Student: The target is a 4-vinyl reductase (4VR) domain-containing protein from unclassified Theionarchaea, possibly just one domain of it.

Its sequence is: MSADMNEPRIPSWLWRIVLKSSTDNIGERGTRTVLRRSGLEHYSGVTPKDDDTPSVSVNEFSQYILALFDIFGENGARPILLRAGKIGFTFAYDRMPPTIKVASKMLRILPEKKRVVTVVSEFSKAFNETLSTAGSVTEEEGKVVVEIPDCPHCRGFSTETPACYVEIGLLSQLIEAAVGSGYTVKETKCVATGDPVCRFEIEKSQS

The starting minibinder, 72 residues long, is: MSERREERAELAYEISLDIFRTVLEELREEGDEDDLREFKDYLKELRDVNRDERRYLRPFDELLDEFERDED

Co-folded model of the target and the binder:
């Protein structure tokens, strides 16, 4: 109990979306297997609340993701996690107060490049507040770069390739909403692969 | 629970002001004076419509004041 008070927790709406994305792809039996493998079997057959109530810890969330990779491989885990991220962004945005909707419309006054930098920076602020993280946003050589040293998606496990597909999905949907198609989001460093941060590079697609 | 809602509302408000500031800066640097004036007038209208919500009044006034000296 005291560990829960000191550790960031995933909002219940996001956890619910991850479980539903899992079940849609691998069935209830598959989801139960992943939950058991990650020590979360008490969520089997349970639909988390669709609200901001704290749910699994960041560490538990990462262990669920690890179990998805262990059981289904990258090819099985990737579509589940990407979809959860994209749905998660839309759900989070739709819950924001009306002032955000007004401000979002004003973003269209900005040139495309500034619009991307602005939305990524504001998203990073919200992400940091929600999950108590220290993510940063910079511009490098025509790219917008997000770095997250305490990324909740991959804490405490190892993989051969970057694994933070929920975050890629979130950022991809953010960019789609802001400027449409034409940008890619790639994770080029990952804590799970031994890097000190998770690094996401956002750049315009090659023609 | 109400603390989380208030915190979310405060975050959303801060994000909105950041966006409004960024747009004002763009219009001052790259837009014409008519576009900047129209956007300032829109923000003043938003302030007036929301004048009963105290959390909006002072930060809106501070933002508008910051950009008013460039027009005078």
């Amino acid at each position: 109990m005291s560990a829960d008070m000191n550790e960031p927790r995933i909002p219940s709406w996001l956890w619910r979306i991850v479980l539903k994305s899992s079940t849609d792809n691998i069935g209830e039996r598959g989801t139960r297997t992943v939950l058991r493998r990650s020590g979360l079997e008490h969520y089997s057959g349970v639909t988390p609340k669709d609200d901001d109530t704290p749910s699994v810890s960041v560490n538990e969330f990462s262990q669920y993701i690890l179990a998805l990779f262990d059981i289904f491989g990258e090819n099985g885990a990737r579509p589940i996690l990407l979809r959860a991220g994209k749905i998660g962004f839309t759900f989070a945005y739709d819950r924001m107060p009306p002032t955000i909707k007004v401000a979002s419309k004003m973003l269209r006054i900005l040139p495309e490049k500034k619009r991307v930098v602005t939305v990524v920076s504001e998203f990073s602020k919200a992400f940091n507040e929600t999950l108590s993280t220290a993510g940063s946003v910079t511009e490098e050589e025509g790219k917008v770069v997000v770095e997250i040293p305490d990324c909740p998606h991959c804490r405490g496990f190892s993989t051969e390739t970057p694994a933070c597909y929920v975050e890629i999905g979130l950022l991809s949907q953010l960019i789609e909403a802001a400027v449409g198609s034409g940008y890619t989001v790639k994770e080029t460093k990952c804590v799970a692969t031994g890097d000190p941060v998770c690094r996401f590079e956002i750049e315009k697609s090659q023609s | 629970m109400s603390e989380r809602r208030e915190e979310r509302a405060e975050l959303a408000y801060e994000i909105s002001l950041d966006i409004f500031r960024t747009v004002l800066e763009e219009l001052r640097e790259e837009g014409d004076e008519d576009d900047l004036r129209e956007f300032k007038d829109y923000l003043k209208e938003l302030r007036d419509v929301n004048r009963d919500e105290r959390r909006y009044l002072r930060p809106f006034d501070e933002l508008l004041d910051e950009f008013e000296r460039d027009e005078d």

How does it sit on the target?

Tutor: All structures and binding effects here are computed from a model's assessment of the interface, not measured. The binder's first helix makes most of the contacts. Its I15, I19, F20 and V23 cover a hydrophobic strip formed by target I100, A103, M106, L107, I109 and L110, while its S16 hydrogen bonds to target T99. Around that strip, binder R8, D18 and E26 form salt bridges with target D52, K125 and K114, respectively. The second helix adds F39, Y42 and L46, lying along target V102, M106 and I109.

Student: What happens with the mutations I19L and E26Y?

Tutor: The variant scores about level with the start, which remains the parent, our best design so far. Leucine meets target A103 and L107 just as isoleucine does. Tyrosine gives up the salt bridge to target K114 but lies against that residue and reaches I109, so added packing may offset the lost charge pair.

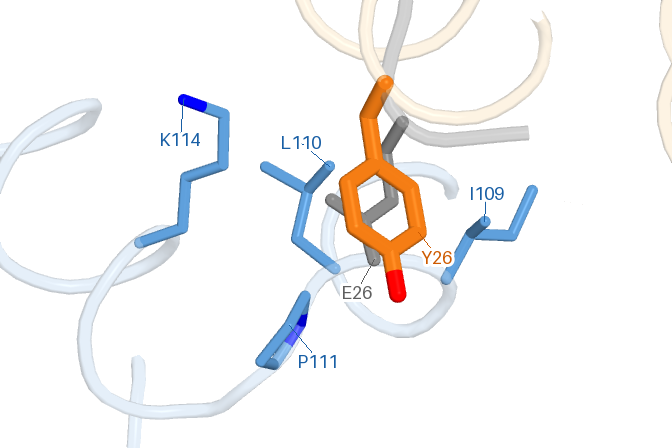
E26Y beside target I109, L110, P111 and K114, with the old side chain gray, the new one orange and target residues blue. Only one of the repeated predictions is pictured each time, with dashes for its possible hydrogen bonds; the description keeps to bonds found in a majority of the models.

Student: And F20W with F39Y?

Tutor: They are predicted to impair binding severely. Both parent phenylalanines touch target M106, one from each of the first two helices. The variant has no reliable placement, so I can only infer that this nonpolar patch lacks room for a larger ring or an added hydroxyl.

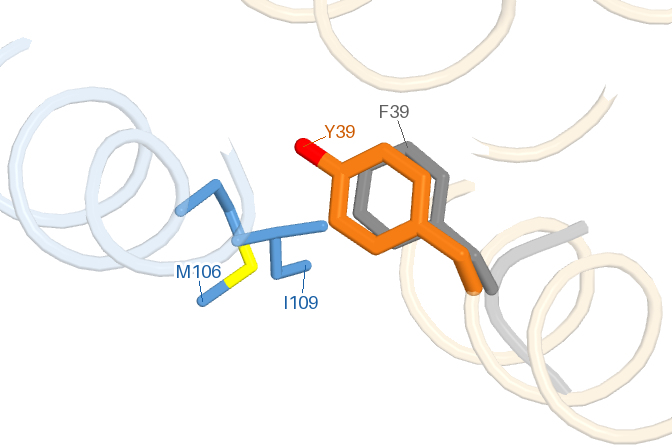
F39Y overlaid on the parent's pose, near target M106 and I109.

Student: How about T22Y, V23F and E26Y?

Tutor: That is a far poorer predicted binder, with no dependable pose. In the parent, all three positions gather around target L110. Three aromatic rings on neighboring helical turns might crowd that spot, though their individual effects cannot be separated.

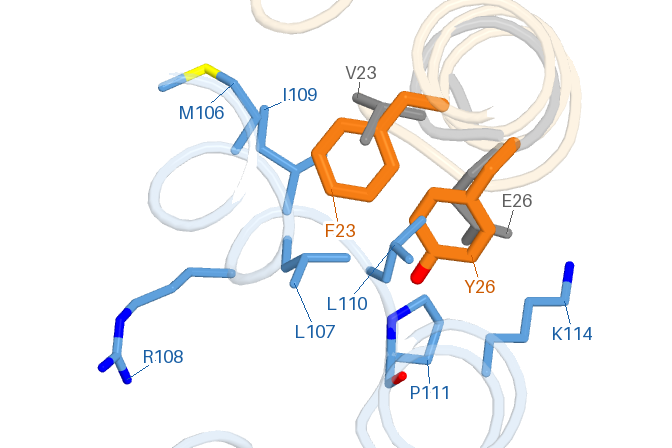
V23F and E26Y superimposed on the parent's pose, around target I109, L110, P111 and K114.

Student: What do R8F and A12G do?

Tutor: Predicted binding is essentially unchanged, so the parent stays. Position 8 trades its salt bridge with target D52 for packing against target W13, F91, A92 and R95. Glycine removes the methyl group resting on target P97 and only grazes that region. The gains and losses may cancel.

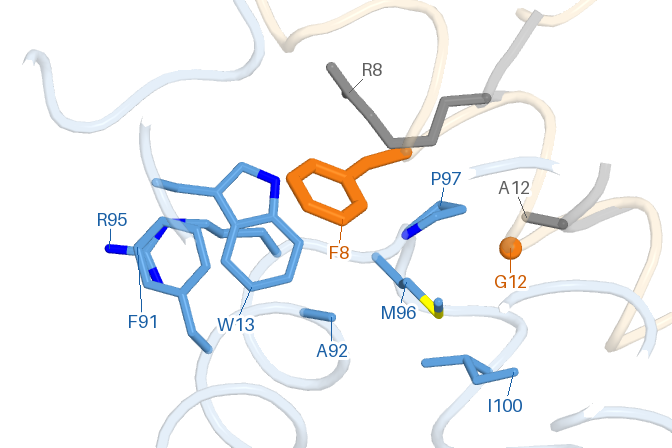
R8F and A12G with target W13, F91, A92, R95 and P97.

Student: Suppose we take V23L and E26L.

Tutor: The calculation has no real preference, and neither is kept. L23 retains valine's partners, target M106, I109 and L110. L26 loses the bridge to target K114 but picks up I109. As with tyrosine, nonpolar contact appears able to stand in for that charge pair.

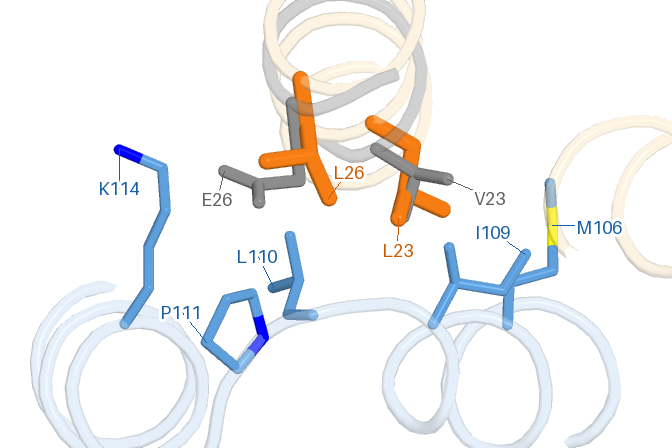
V23L and E26L near target M106, I109, L110, P111 and K114.

Student: Where does M1Y with I15Y and F20Y land?

Tutor: It scores below the parent. I15 lies against target I100 and E122, whereas tyrosine shifts to target K125 and A126, and binder L11 loses its contact with A126. Y20 keeps phenylalanine's partners, and Y1 finds no lasting contact. The rearrangement at position 15 is the likeliest cause, though it is not isolated.

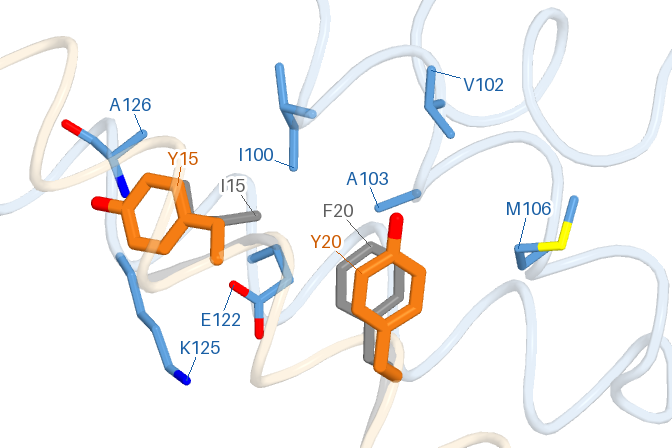
I15Y and F20Y among target I100, A103, M106, E122, K125 and A126.

Student: What if F20Y comes with L11V and I15M?

Tutor: That is a comparable predicted binder, and the parent stands. Flexible methionine preserves the contacts with target I100 and E122, and Y20 again meets target A103 and M106. The shorter V11 leaves target A126 and only brushes E129, suggesting some latitude at position 11.

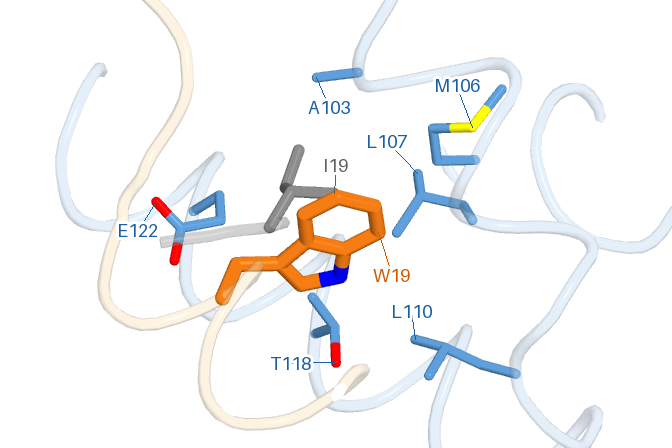
I15M and F20Y alongside target I100, A103, M106 and E122.

Student: How does I19W with F39G fare?

Tutor: It is strongly disfavored by the calculation, and its placement is uncertain. Tryptophan may be too large for the space I19 fills by target A103 and L107. Glycine removes the ring covering target M106 and I109 and could also loosen the second helix.

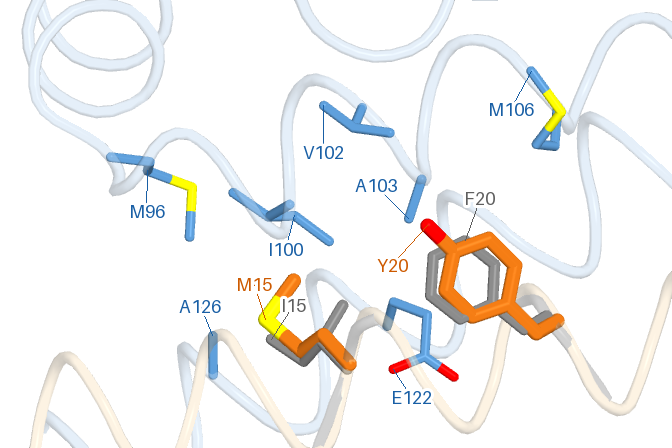
I19W laid onto the parent's pose, with target A103, M106, L107 and L110.

Student: And F20L plus T22L?

Tutor: The pair scores about the same as the parent and is not carried forward. L20 keeps target M106 but loses A103, while position 22 moves from target L110 to T118. Binder S16 also loses its bond to the target T99 backbone. An aromatic ring seems dispensable at position 20, at least in this combination.

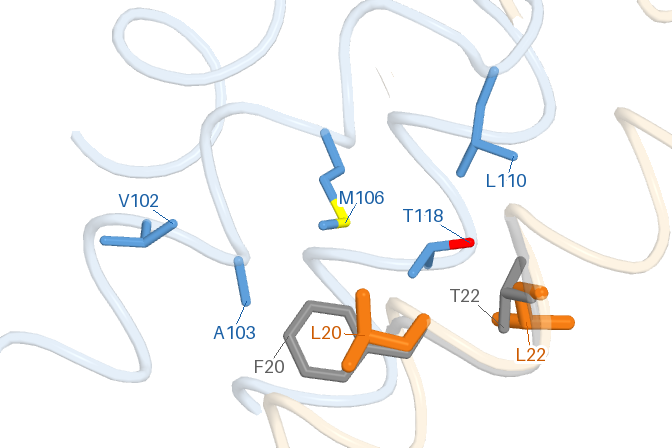
F20L and T22L near target A103, M106, L110 and T118.

Student: What comes of S16Q and E29K?

Tutor: They are predicted to diminish binding. Serine hydrogen bonds to both the backbone and side chain of target T99, while the longer glutamine abandons those bonds and rests against target A103. Position 29 has no steady contact either way, which points toward a poor fit at 16.

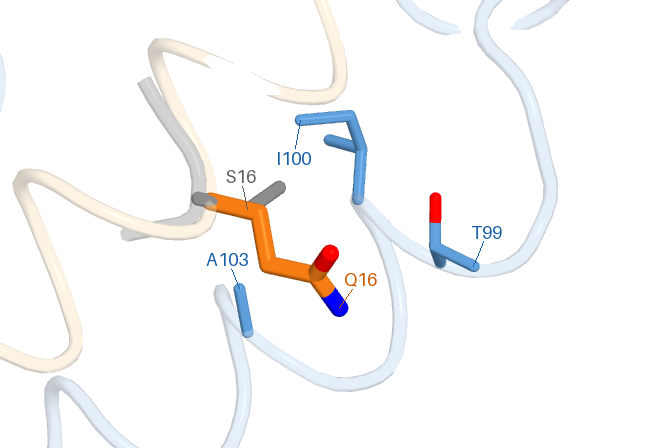
S16Q beside target T99, I100 and A103.

Student: What about S16N, D18W and V23L?

Tutor: This variant scores far below the parent and has no trustworthy pose. Tryptophan removes the charge that pairs with target K125, and asparagine adds bulk beside target T99. V23L is tolerated alongside E26L, so the other two mutations are the stronger suspects.

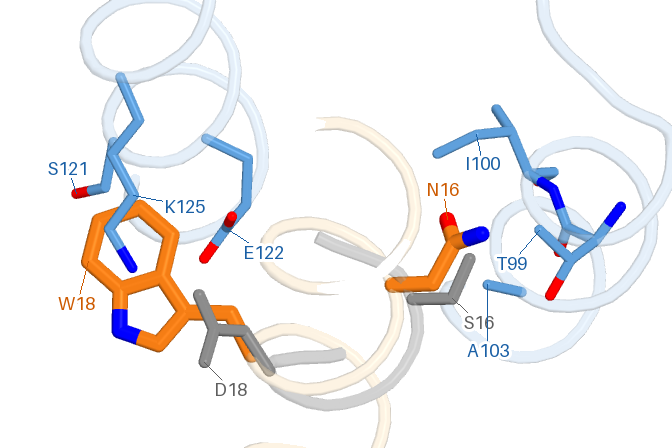
S16N and D18W overlaid on the parent's pose, near target T99, I100, E122 and K125.

Student: How do A12G, V23T and E29Q compare?

Tutor: They are predicted to diminish binding sharply, leaving the arrangement unresolved. Threonine resembles valine in shape but would bring a hydroxyl among target M106, I109 and L110. Burying it without a partner could be costly, although the accompanying mutations may contribute.

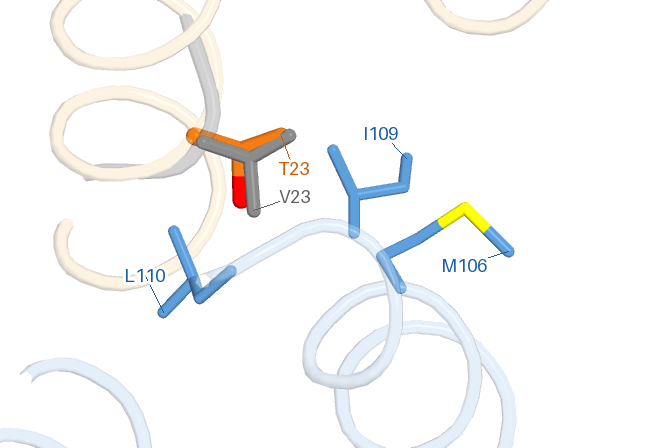
V23T placed on the parent's pose, facing target M106, I109 and L110.

Student: And A12G with Y13R?

Tutor: This pair is predicted to improve binding, and the variant becomes the parent. G12 gives up alanine's contact with target P97 and only skims M96 and I100. Binder Y13 grazes target T99, whereas R13 has no steady partner. Elsewhere, binder F20 loses target A103, but the second helix gains contacts: D35 with target I109, and Y42 with target K105 and I109. The binder may settle differently, though the local contacts do not explain the gain, and neither mutation earns the credit alone.

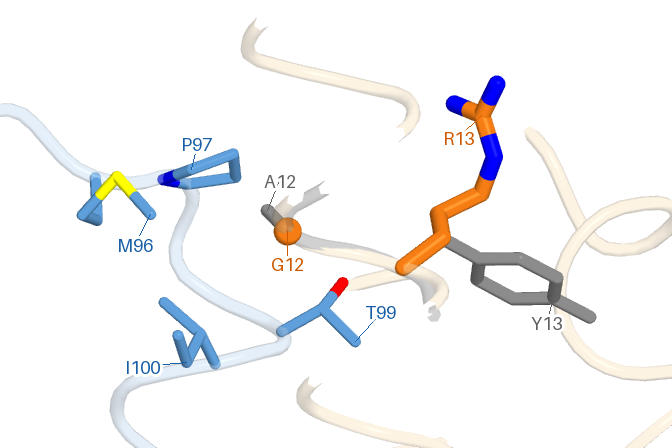
A12G and Y13R near target M96, P97, T99 and I100.

Student: From that parent, what do F20Q, V23E and L43R give?

Tutor: A much poorer predicted binder, which cannot be placed reliably. F20 and V23 both lie against target M106, and L43 lightly touches it. Making all three polar or charged probably strips the hydrophobic cover from this part of the target.

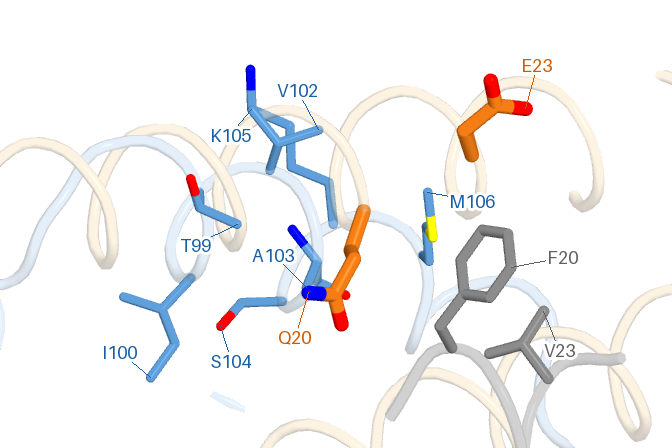
V23E and F20Q superimposed on the parent's pose, near target V102, A103, K105 and M106.

Student: What is the call on I19L with E45R?

Tutor: The pair is heavily disfavored by the calculation, with no convincing pose. In this parent, E45 on the second helix touches target V102 and forms a salt bridge with target K105. Arginine would put like charges together. Since I19L is tolerated alongside E26Y, the charge reversal is the more plausible cause.

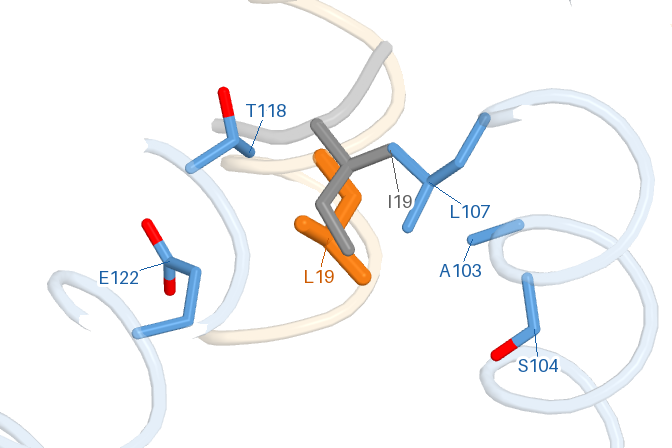
I19L with target A103, S104, L107, T118 and E122.

Student: And D18I, L27P and F39Y?

Tutor: Together they are predicted to impair binding greatly, and no clear pose emerges. Isoleucine cannot keep the bridge to target K125. Proline replaces a leucine touching target I109 and may distort the first helix, while tyrosine adds a hydroxyl near target M106 and I109. Any of these could matter.

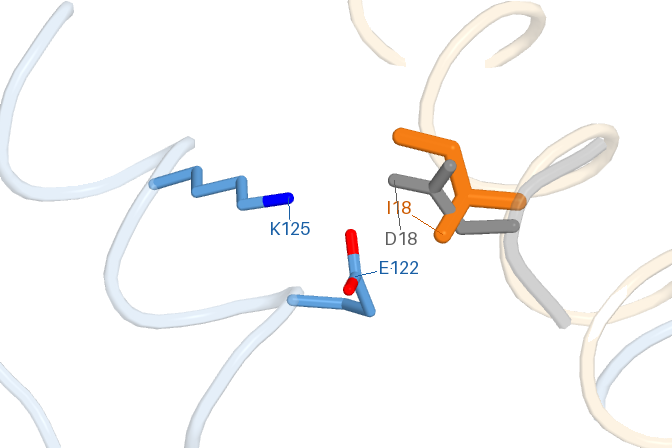
D18I beside target E122 and K125.

Student: How about E7R, S16A and L43Q?

Tutor: They are predicted to boost binding, and all three enter the parent. E7 has no steady contact, but R7 forms a salt bridge with target E129. In the outgoing parent, S16 touches target T99 and hydrogen bonds to the I100 backbone. Alanine packs against both residues, and its small, helix-friendly side chain may suit that close approach. Q43, like leucine, only grazes target M106. Binder Y42 also gains a hydrogen bond to the target K105 backbone, and F60 on the third helix reaches target T99. The credit belongs to the combination.

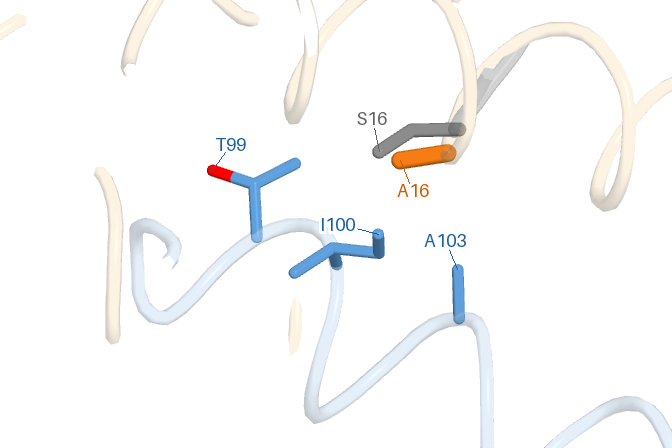
S16A next to target T99, I100 and A103.

Student: What follows from R8M and F60I?

Tutor: The variant scores far below its parent. R8 forms a salt bridge with target D52 and a hydrogen bond to the target R95 backbone, despite that residue's like charge. Methionine makes neither and merely brushes target T130. I60 loses target T99, binder R4 leaves target P54, and binder I15 and A16 both leave target I100. Since R8F with A12G is tolerated in the starting design, the trouble may be losing contacts with nothing to replace them.

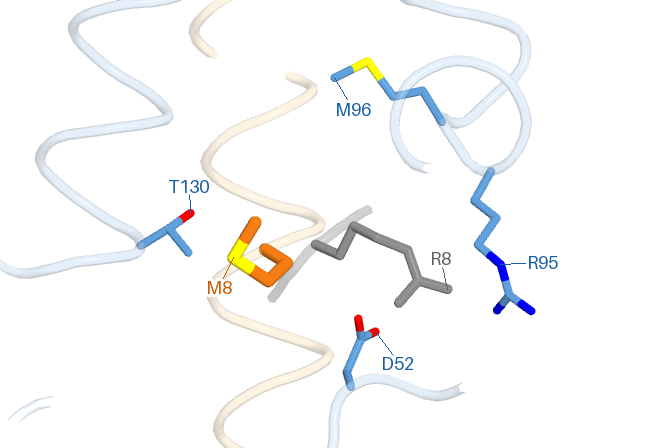
R8M with target D52, R95, M96 and T130.

Student: Which design is best overall?

Tutor: The one carrying E7R, A12G, Y13R, S16A and L43Q. It is a far better predicted binder than the start, with a confidently modelled interface.

Its sequence is: MSERRERRAELGREIALDIFRTVLEELREEGDEDDLREFKDYQKELRDVNRDERRYLRPFDELLDEFERDED

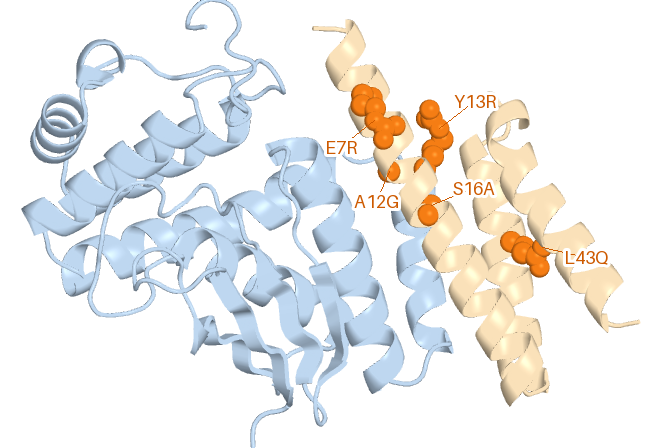
The final complex, with the target pale blue, the binder pale orange and side chains that differ from the start as orange spheres.

Student: So what does this target want from a binder?

Tutor: The predictions favor a hydrophobic face along target I100 through L110, with moderately sized nonpolar side chains at binder positions 15, 19 and 23, supported by F20, F39 and Y42. They favor small residues at 12 and 16, where the first helix passes close to target P97, T99 and I100.

Around that face, they favor complementary charges: binder R7, R8, D18 and E45 opposite target E129, D52, K125 and K105, respectively. At binder positions 8 and 26, new packing appears able to substitute for a salt bridge, without a net gain.

The calculations disfavor variants with big rings at 15, 19 or 23, polar residues at 23, longer side chains at 16, a positive charge at 45, proline within the first helix, or replacements for D18 or F39. Those mutations all come in combinations, so each warning is an inference about its position.